# A nanobody against a bacterial cupin domain

The nanobody covers a surface made mostly of loops, with a short helical stretch at one edge, on a bacterial cupin type-2 domain-containing protein. All structures and binding changes here are computed predictions, with no measurement to confirm them.

Target sequence: MAHPYRLVTSRARIPVPGGKLIEELFGRVNTGTEGFSLAHMVAPPGWSEPAQTPSFGELTLVIRGRVRAEIAGETVDVSAGQALWTEPDQRVRYSNPFDEESEYFALCIPAFAPDLARRDAE

Starting nanobody: QVQLVESGGALVQPGGSLRLSCAASGFTLSGAILRWYRQAPGKEREWVAGMLFNEDSTSYEDSVKGRFTISRDDARNTVYLQMNSLKPEDTAVYYCNVIKSRDYWGQGTQVTVSS

Predicted complex (target, then binder):
Amino acid sequence: MAHPYRLVTSRARIPVPGGKLIEELFGRVNTGTEGFSLAHMVAPPGWSEPAQTPSFGELTLVIRGRVRAEIAGETVDVSAGQALWTEPDQRVRYSNPFDEESEYFALCIPAFAPDLARRDAE
Amino acid sequence: QVQLVESGGALVQPGGSLRLSCAASGFTLSGAILRWYRQAPGKEREWVAGMLFNEDSTSYEDSVKGRFTISRDDARNTVYLQMNSLKPEDTAVYYCNVIKSRDYWGQGTQVTVSS
């Protein structure tokens, strides 16, 4: 029987290089969820990561600072209060090239998995 | 061929301990998500614990937190579930699940907690 709700009170800390905070609230690791994942992110000034071509769609909701997405030959800056949806199978590179940290949530559909991210070698 | 084989299930008294093993063959666990699920009679399979193998990050369902611990032996390509302070409601078939290129499941191992 499926429980009608789940309140997440503990997060899975995902250690990554470069000083970025990643905490999974819902997903394959913290809750066994497969249909979507939700992660809290805090990226320091100057942060970047390699480009990726994920098999999942991703919603980026920025609550503080900005996040840059390079996608389809374009540059999109997502400011606090804005959200960006990126379609599956699109090559995208995320960064925070700005002078303040950014805080945002990332929702992946289906749930994030390393093999689904298809990150370029760096 | 990828195989996952669970072992270590047994009959144990309430308050007891048990260690389950999940031995993987045909691939390495590098880059994988490993999960433990359980299924009690008449119930749906439920998530118990998860591990991001490369990051050594673990998470547990609330009712087992503090009692169950995932560990690993990389030389044997094996992951463990240490189960302490077992309760009758922990009675279930326990399944190992690995996500890498595909979603792989073991056949399960029976844990029975009863006096």

Numbering runs sequentially along each chain, not by an antibody scheme. The starting model touches target loop residues S10, R13 to P15, R28 to G32, E34 and A113, and helical P114 and D115. Every substitution is in the binder, and each trial builds on the incumbent, the best design so far.

## CDR1 and CDR2 against the target's loops

Binder S59, in CDR2, lies against target N30 and hydrogen bonds to it. Might S59->F be expected to bind more poorly? Yes, poorer binding is predicted, and the variant has no dependable placement on the target. Phenylalanine cannot make the hydroxyl's bond, and its ring may be too large here.

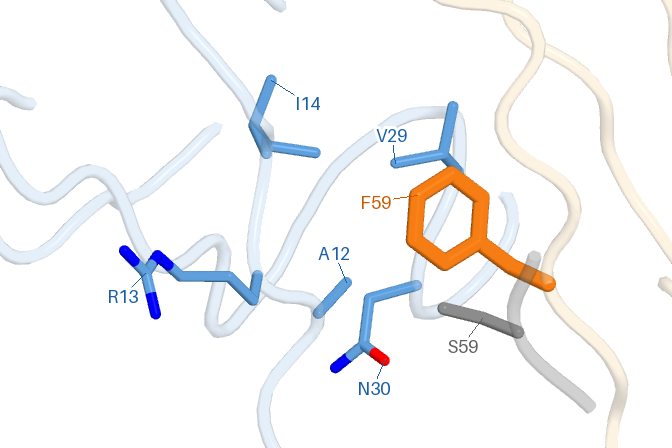
S59->F near target V29 and N30, with the old side chain gray, the new one orange and target residues blue. Only one of the repeated predictions is pictured each time, with dashes for its possible hydrogen bonds; some don't hold up in repeat predictions, and the text doesn't count them.

In CDR1, I33 rests against target R28, V29, A113 and P114, while L52 in CDR2 meets target I14. How would you describe the impact of I33->N + L52->Y? Negative, most likely, with no convincing complex modelled. Asparagine puts a polar group on a largely nonpolar patch and tyrosine adds bulk, so either could be responsible.

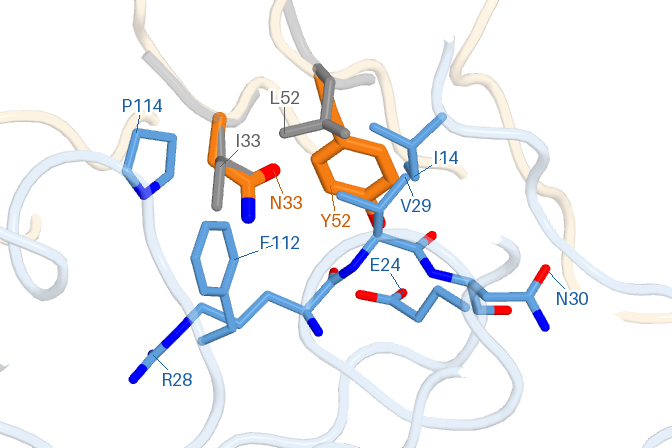
I33->N + L52->Y laid onto the incumbent's pose, near target I14, V29 and P114.

The next trial changes I33 along with M51, which grazes target V29, and I99 of CDR3, which leans on target R28. Is it true that I33->F + M51->I + I99->D would impair recognition? True, according to the prediction, which leaves the docking uncertain. Aspartate might seem a partner for R28, but it gives up nonpolar contact, and its effect cannot be separated from the other two.

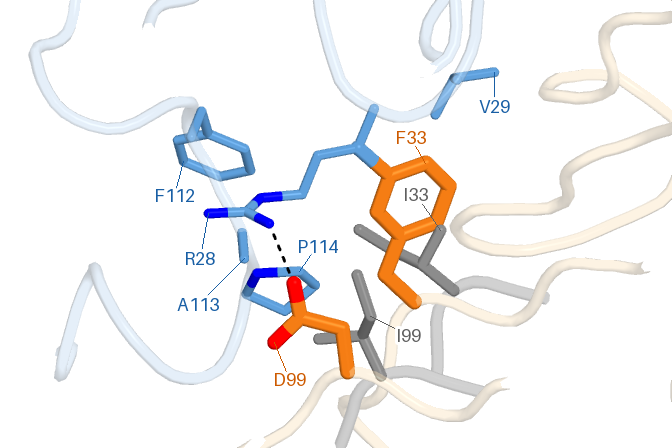
I33->F and I99->D beside target R28, V29, A113 and P114.

How should I33->F alone, replacing the isoleucine that spans target V29 and P114, rank against the incumbent? Below it, in predicted binding, again without a reliable pose. Both side chains are hydrophobic, so this patch probably selects for size and shape as well.

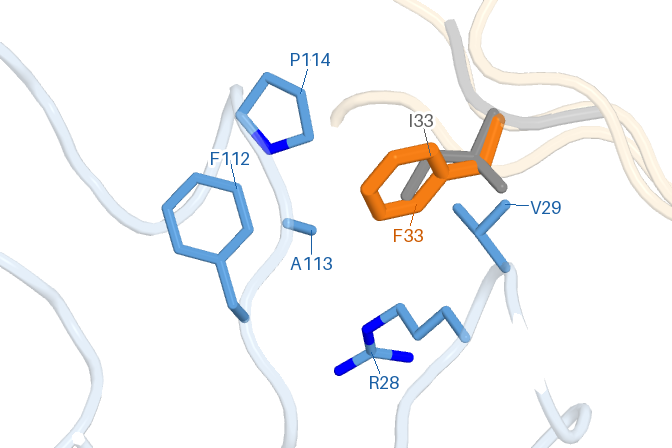
I33->F laid onto the incumbent's pose, among target R28, V29, A113 and P114.

Binder G31, in CDR1, only brushes target P114, and E55, in CDR2, lies on target P15. Would G31->T + E55->R be preferred for engaging the target? No, the incumbent is expected to bind better, and the variant finds no clear position. Losing glycine's flexibility or reversing a charge could matter, though the contacts do not settle the cause.

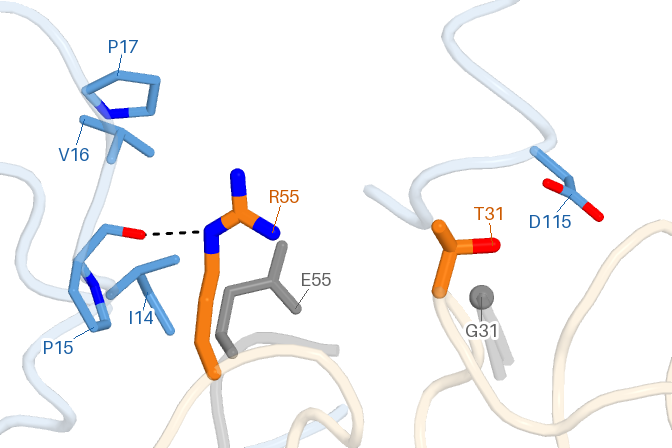
G31->T + E55->R near target I14, P15 and D115.

Binder G50, in CDR2, just reaches target V29, close to where S59 bonds to target N30. Might G50->D + S59->K weaken binding? Yes, it is predicted to, and no trustworthy complex emerges. Both substitutions put larger, charged groups where there may be little room to keep them hydrated.

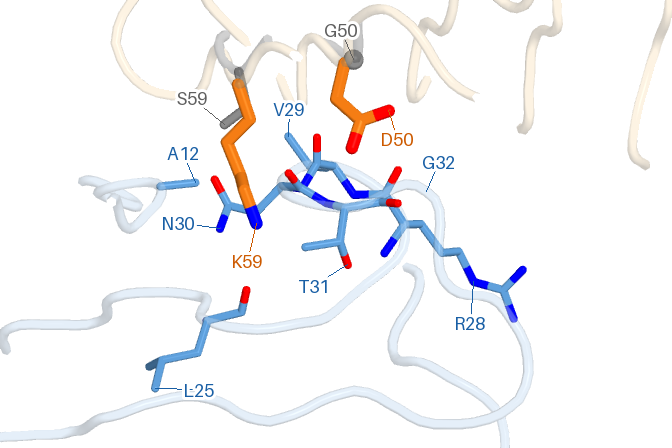
G50->D + S59->K laid onto the incumbent's pose, beside target R28 to G32.

What impact would G31->R + L52->V have, given the glycine's faint touch on target P114 and the leucine's contact with target I14? Probably a negative one, with the modelled placement in doubt. Valine may fall short of I14, or arginine may disturb CDR1.

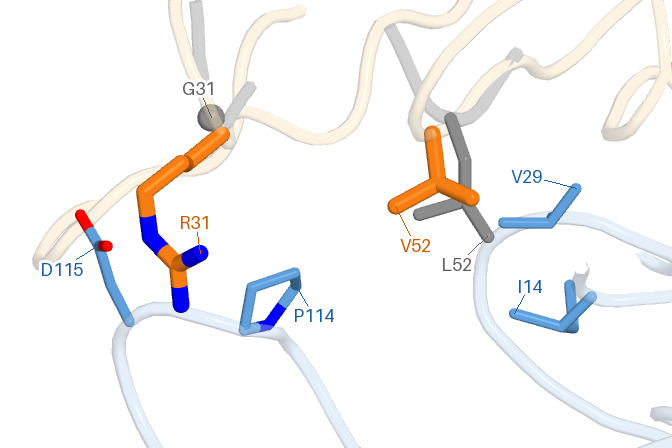
G31->R + L52->V near target I14, P114 and D115.

Binder R35 forms a salt bridge with target E34, and L52 still covers target I14. Would R35->D + L52->Y impair recognition? It is predicted to, and the binder cannot be docked with assurance. Aspartate would turn attraction to E34 into repulsion, a plausible cause, although the tyrosine may contribute.

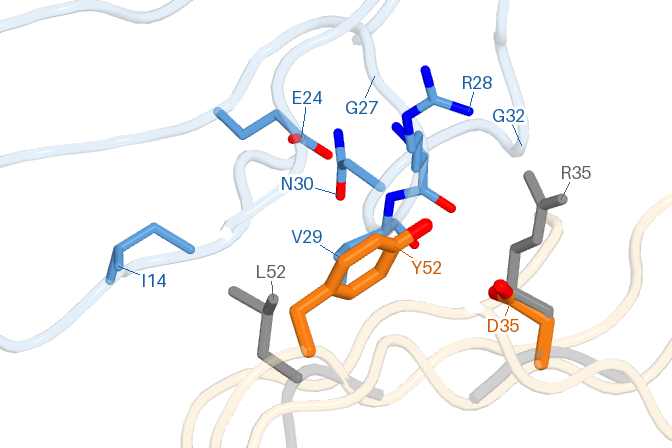
R35->D + L52->Y laid onto the incumbent's pose, near target I14, R28 and V29.

Where should I33->E + R35->N rank, replacing both the isoleucine on target V29 and P114 and the partner of target E34? Below the incumbent, by prediction, with no settled pose. The pair would bring charge to a nonpolar patch and remove a salt bridge, and either might be costly.

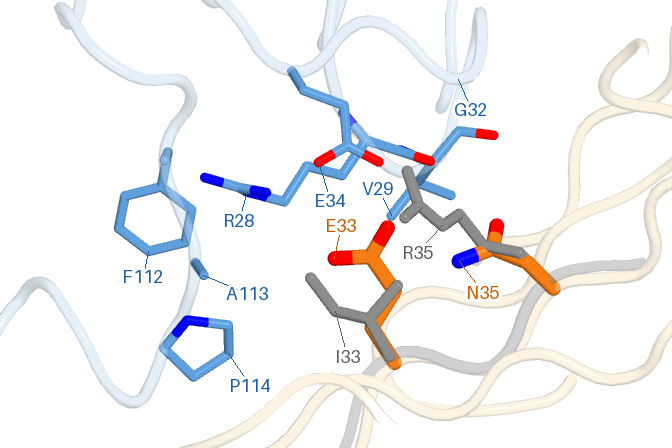
I33->E + R35->N laid onto the incumbent's pose, near target V29, E34 and P114.

## CDR3 and the rim of the site

Binder E55 lies on target P15, and I99 on target R28. Would E55->G + I99->L be preferred over the incumbent? No, predicted binding is about the same, so the incumbent stays. In a different pose, G55 keeps no regular contact while L99 reaches target R28, V29, A113 and P114. Gain and loss may cancel, but the altered pose makes that uncertain.

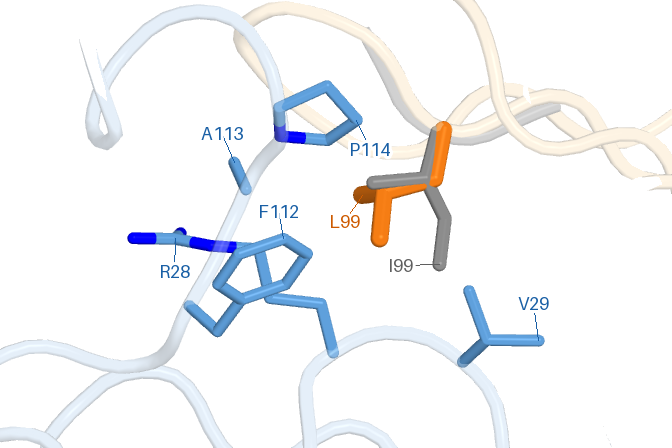
I99->L near target R28, V29, A113 and P114, with the old binder laid onto the new pose.

Binder S30 has no lasting target contact, K100 skims target D115, and S101 hydrogen bonds to D115 through its own backbone. Might S30->R + K100->S + S101->R bind more poorly? No, it is predicted to bind better, and all three substitutions pass into the new incumbent. The contacts are unchanged and do not explain the gain. R101 may offer some attraction to acidic D115, but no salt bridge appears and no substitution can be credited alone.

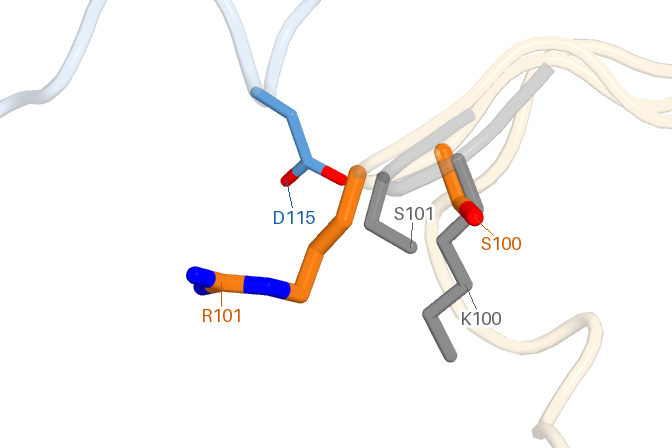
K100->S and S101->R beside target D115.

## CDR2 along the target's A12 to P15 stretch

Binder G50 and T58 lightly touch target V29 and A12, respectively, while S59 now bonds to both the side chain and backbone of target N30. How would you describe the impact of G50->Q + T58->W + S59->M? Strongly negative, most likely, with no credible complex modelled. All three add bulk and methionine lacks the hydroxyl, suggesting crowding together with lost hydrogen bonds.

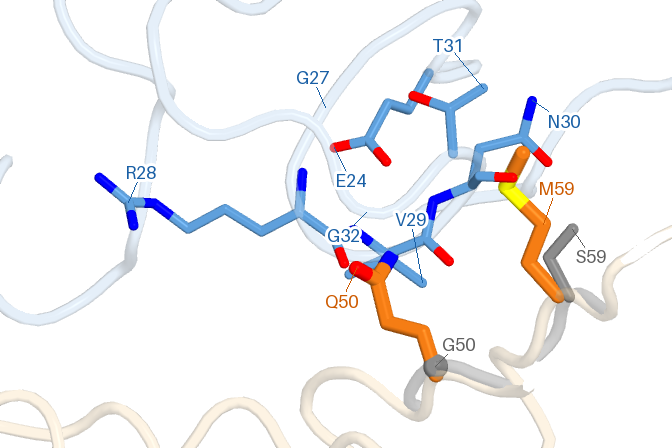
G50->Q and S59->M laid onto the incumbent's pose, beside target R28 to G32.

Is it true that T58->F + S59->Y, at those same contacts with target A12 and N30, would impair recognition? True, and the predicted loss is large, leaving the pose unresolved. Tyrosine keeps a hydroxyl but holds it much farther out than serine does. That may matter, as may the neighboring ring.

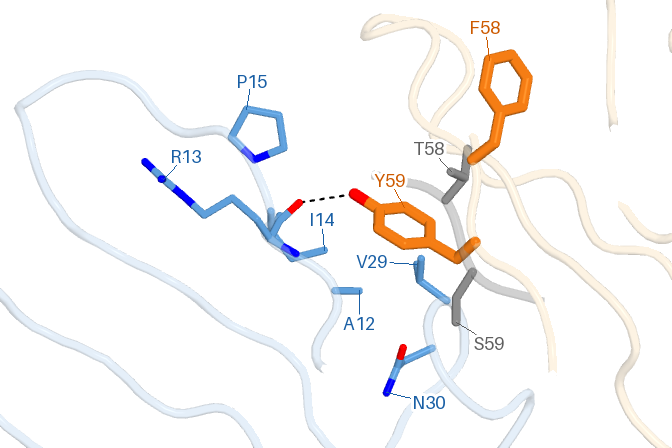
T58->F + S59->Y near target A12, R13 and N30.

Binder S57 hydrogen bonds to the backbone of target R13. How should S57->R rank against the incumbent? Far below it in predicted binding, with no firm placement. A residue so close to the target's backbone probably has no space for arginine, whose charge may also be unwelcome near R13.

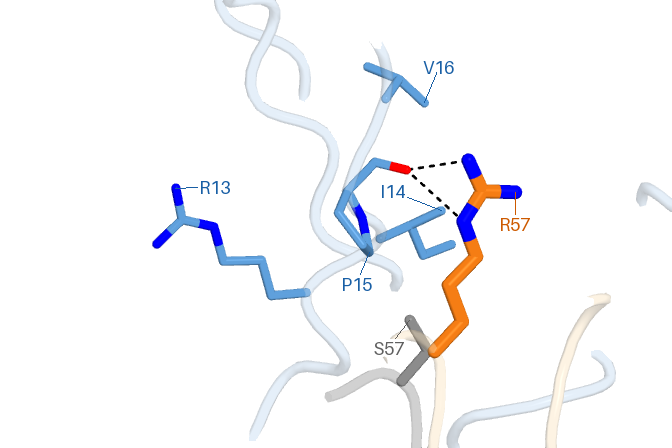
S57->R beside target R13, I14 and P15.

Binder F53 rests on target P15, and D56 makes glancing contact with target R13. Would F53->Y + D56->E be preferred? Yes, it is expected to bind better and becomes the incumbent. Y53 meets both target I14 and P15, while E56 lightly touches R13 and P15. These conservative changes keep the ring and the charge while extending their reach, which may improve coverage of the loop, though their separate shares are unknown.

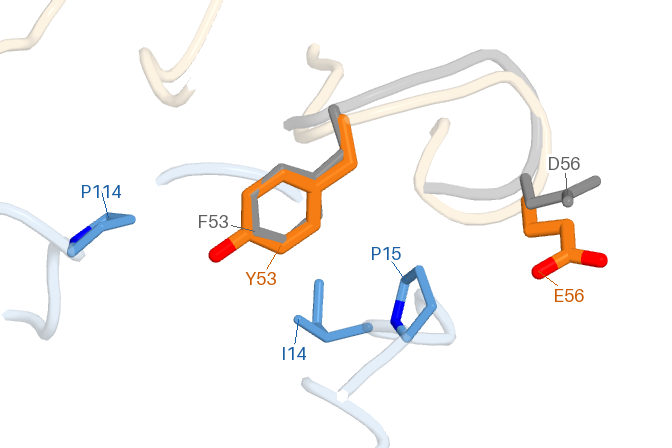
F53->Y + D56->E near target I14, P15 and P114.

Binder S57 and S59 still bond to target R13 and N30. Might S57->R + S59->N be expected to bind more poorly? Yes, far more poorly, and the modelled docking is unreliable. Arginine was already heavily disfavored alone, so this says little about asparagine except that it offers no rescue.

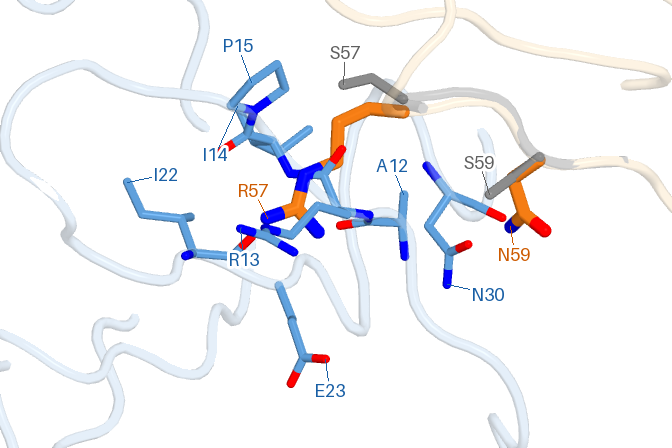
S57->R + S59->N laid onto the incumbent's pose, near target R13, I14 and N30.

Binder T58 has only a marginal contact with target A12. What impact would T58->A have? A strongly positive one is predicted, and this variant becomes the incumbent. A58 has no consistent target contact, but binder N54 and E56 now settle against target P15. S57 trades its earlier bond to target R13 for a backbone-to-backbone one, while binder Y37 loses a bond to the backbone of target G32. Removing threonine's branch may let CDR2 lie more snugly along the target loop, an indirect benefit.

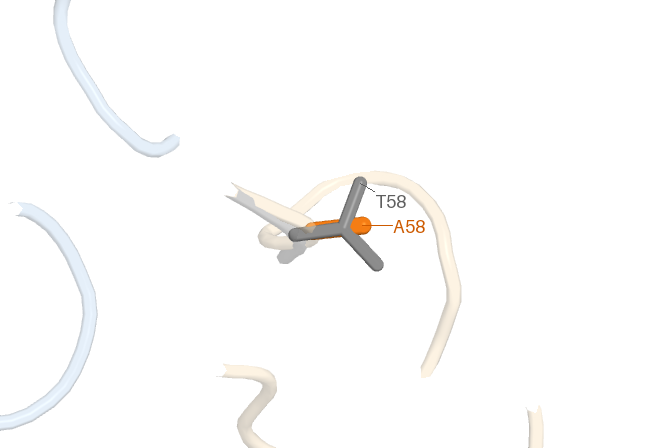
T58->A, with no target residue close enough to be drawn.

Binder G31 and G50 graze target P114 and V29, while S57 pairs with the backbone of target R13 and touches I14. Would G31->N + G50->D + S57->R impair recognition? Yes, severely, in a prediction that yields no dependable pose. The arginine could account for this by itself, so the cost of replacing the glycines remains unclear.

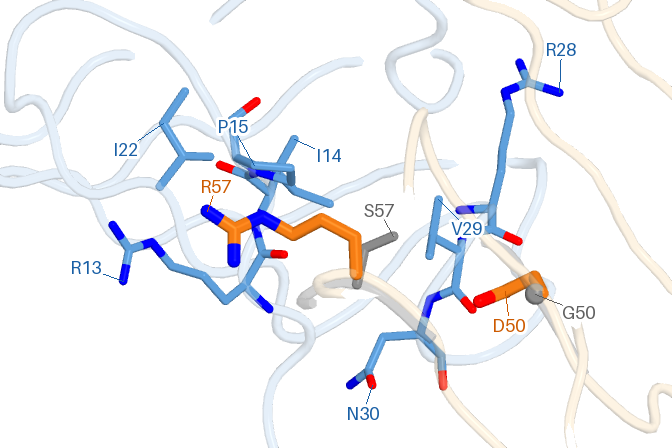
G50->D and S57->R laid onto the incumbent's pose, near target R13, I14 and V29.

## The whole interface

The best design carries S30->R + F53->Y + D56->E + T58->A + K100->S + S101->R. It is predicted to bind far better than the starting nanobody, and its interface is modelled with confidence.

Final nanobody: QVQLVESGGALVQPGGSLRLSCAASGFTLRGAILRWYRQAPGKEREWVAGMLYNEESASYEDSVKGRFTISRDDARNTVYLQMNSLKPEDTAVYYCNVISRRDYWGQGTQVTVSS

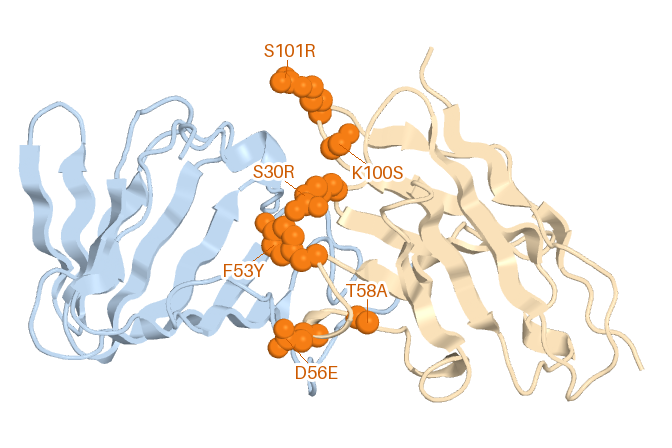
The final complex, with the target pale blue, the binder pale orange and side chains that differ from the start shown as orange spheres.

The predictions favor a compact hydrophobic side chain at binder position 33, where isoleucine covers target R28, V29, A113 and P114, with aliphatic I99 alongside on R28. Binder R35 supplies a positive charge for target E34 and a bond to the backbone of R28. In the framework, W47 covers target N30 to G32 and K65 bonds to target S10, although neither was varied. Binder R101 holds target D115 through a backbone bond.

Along CDR2, the favored arrangement has leucine at 52 against target I14 and P114, an aromatic ring at 53 over I14 and P15, and N54 and E56 against P15. Positions 57 to 59 fare best when small, with serine pairing with the backbone of target R13, alanine next to it, and serine bonding to target N30.

The clearest things to avoid, each disfavored in the predictions on its own, are phenylalanine at binder 33 or 59 and arginine at 57. Polar residues at 33, loss of the charge at 35, replacements for L52, rings at 58 and side chains added to G31 or G50 also fare poorly, but only in combinations, so those cautions are less certain.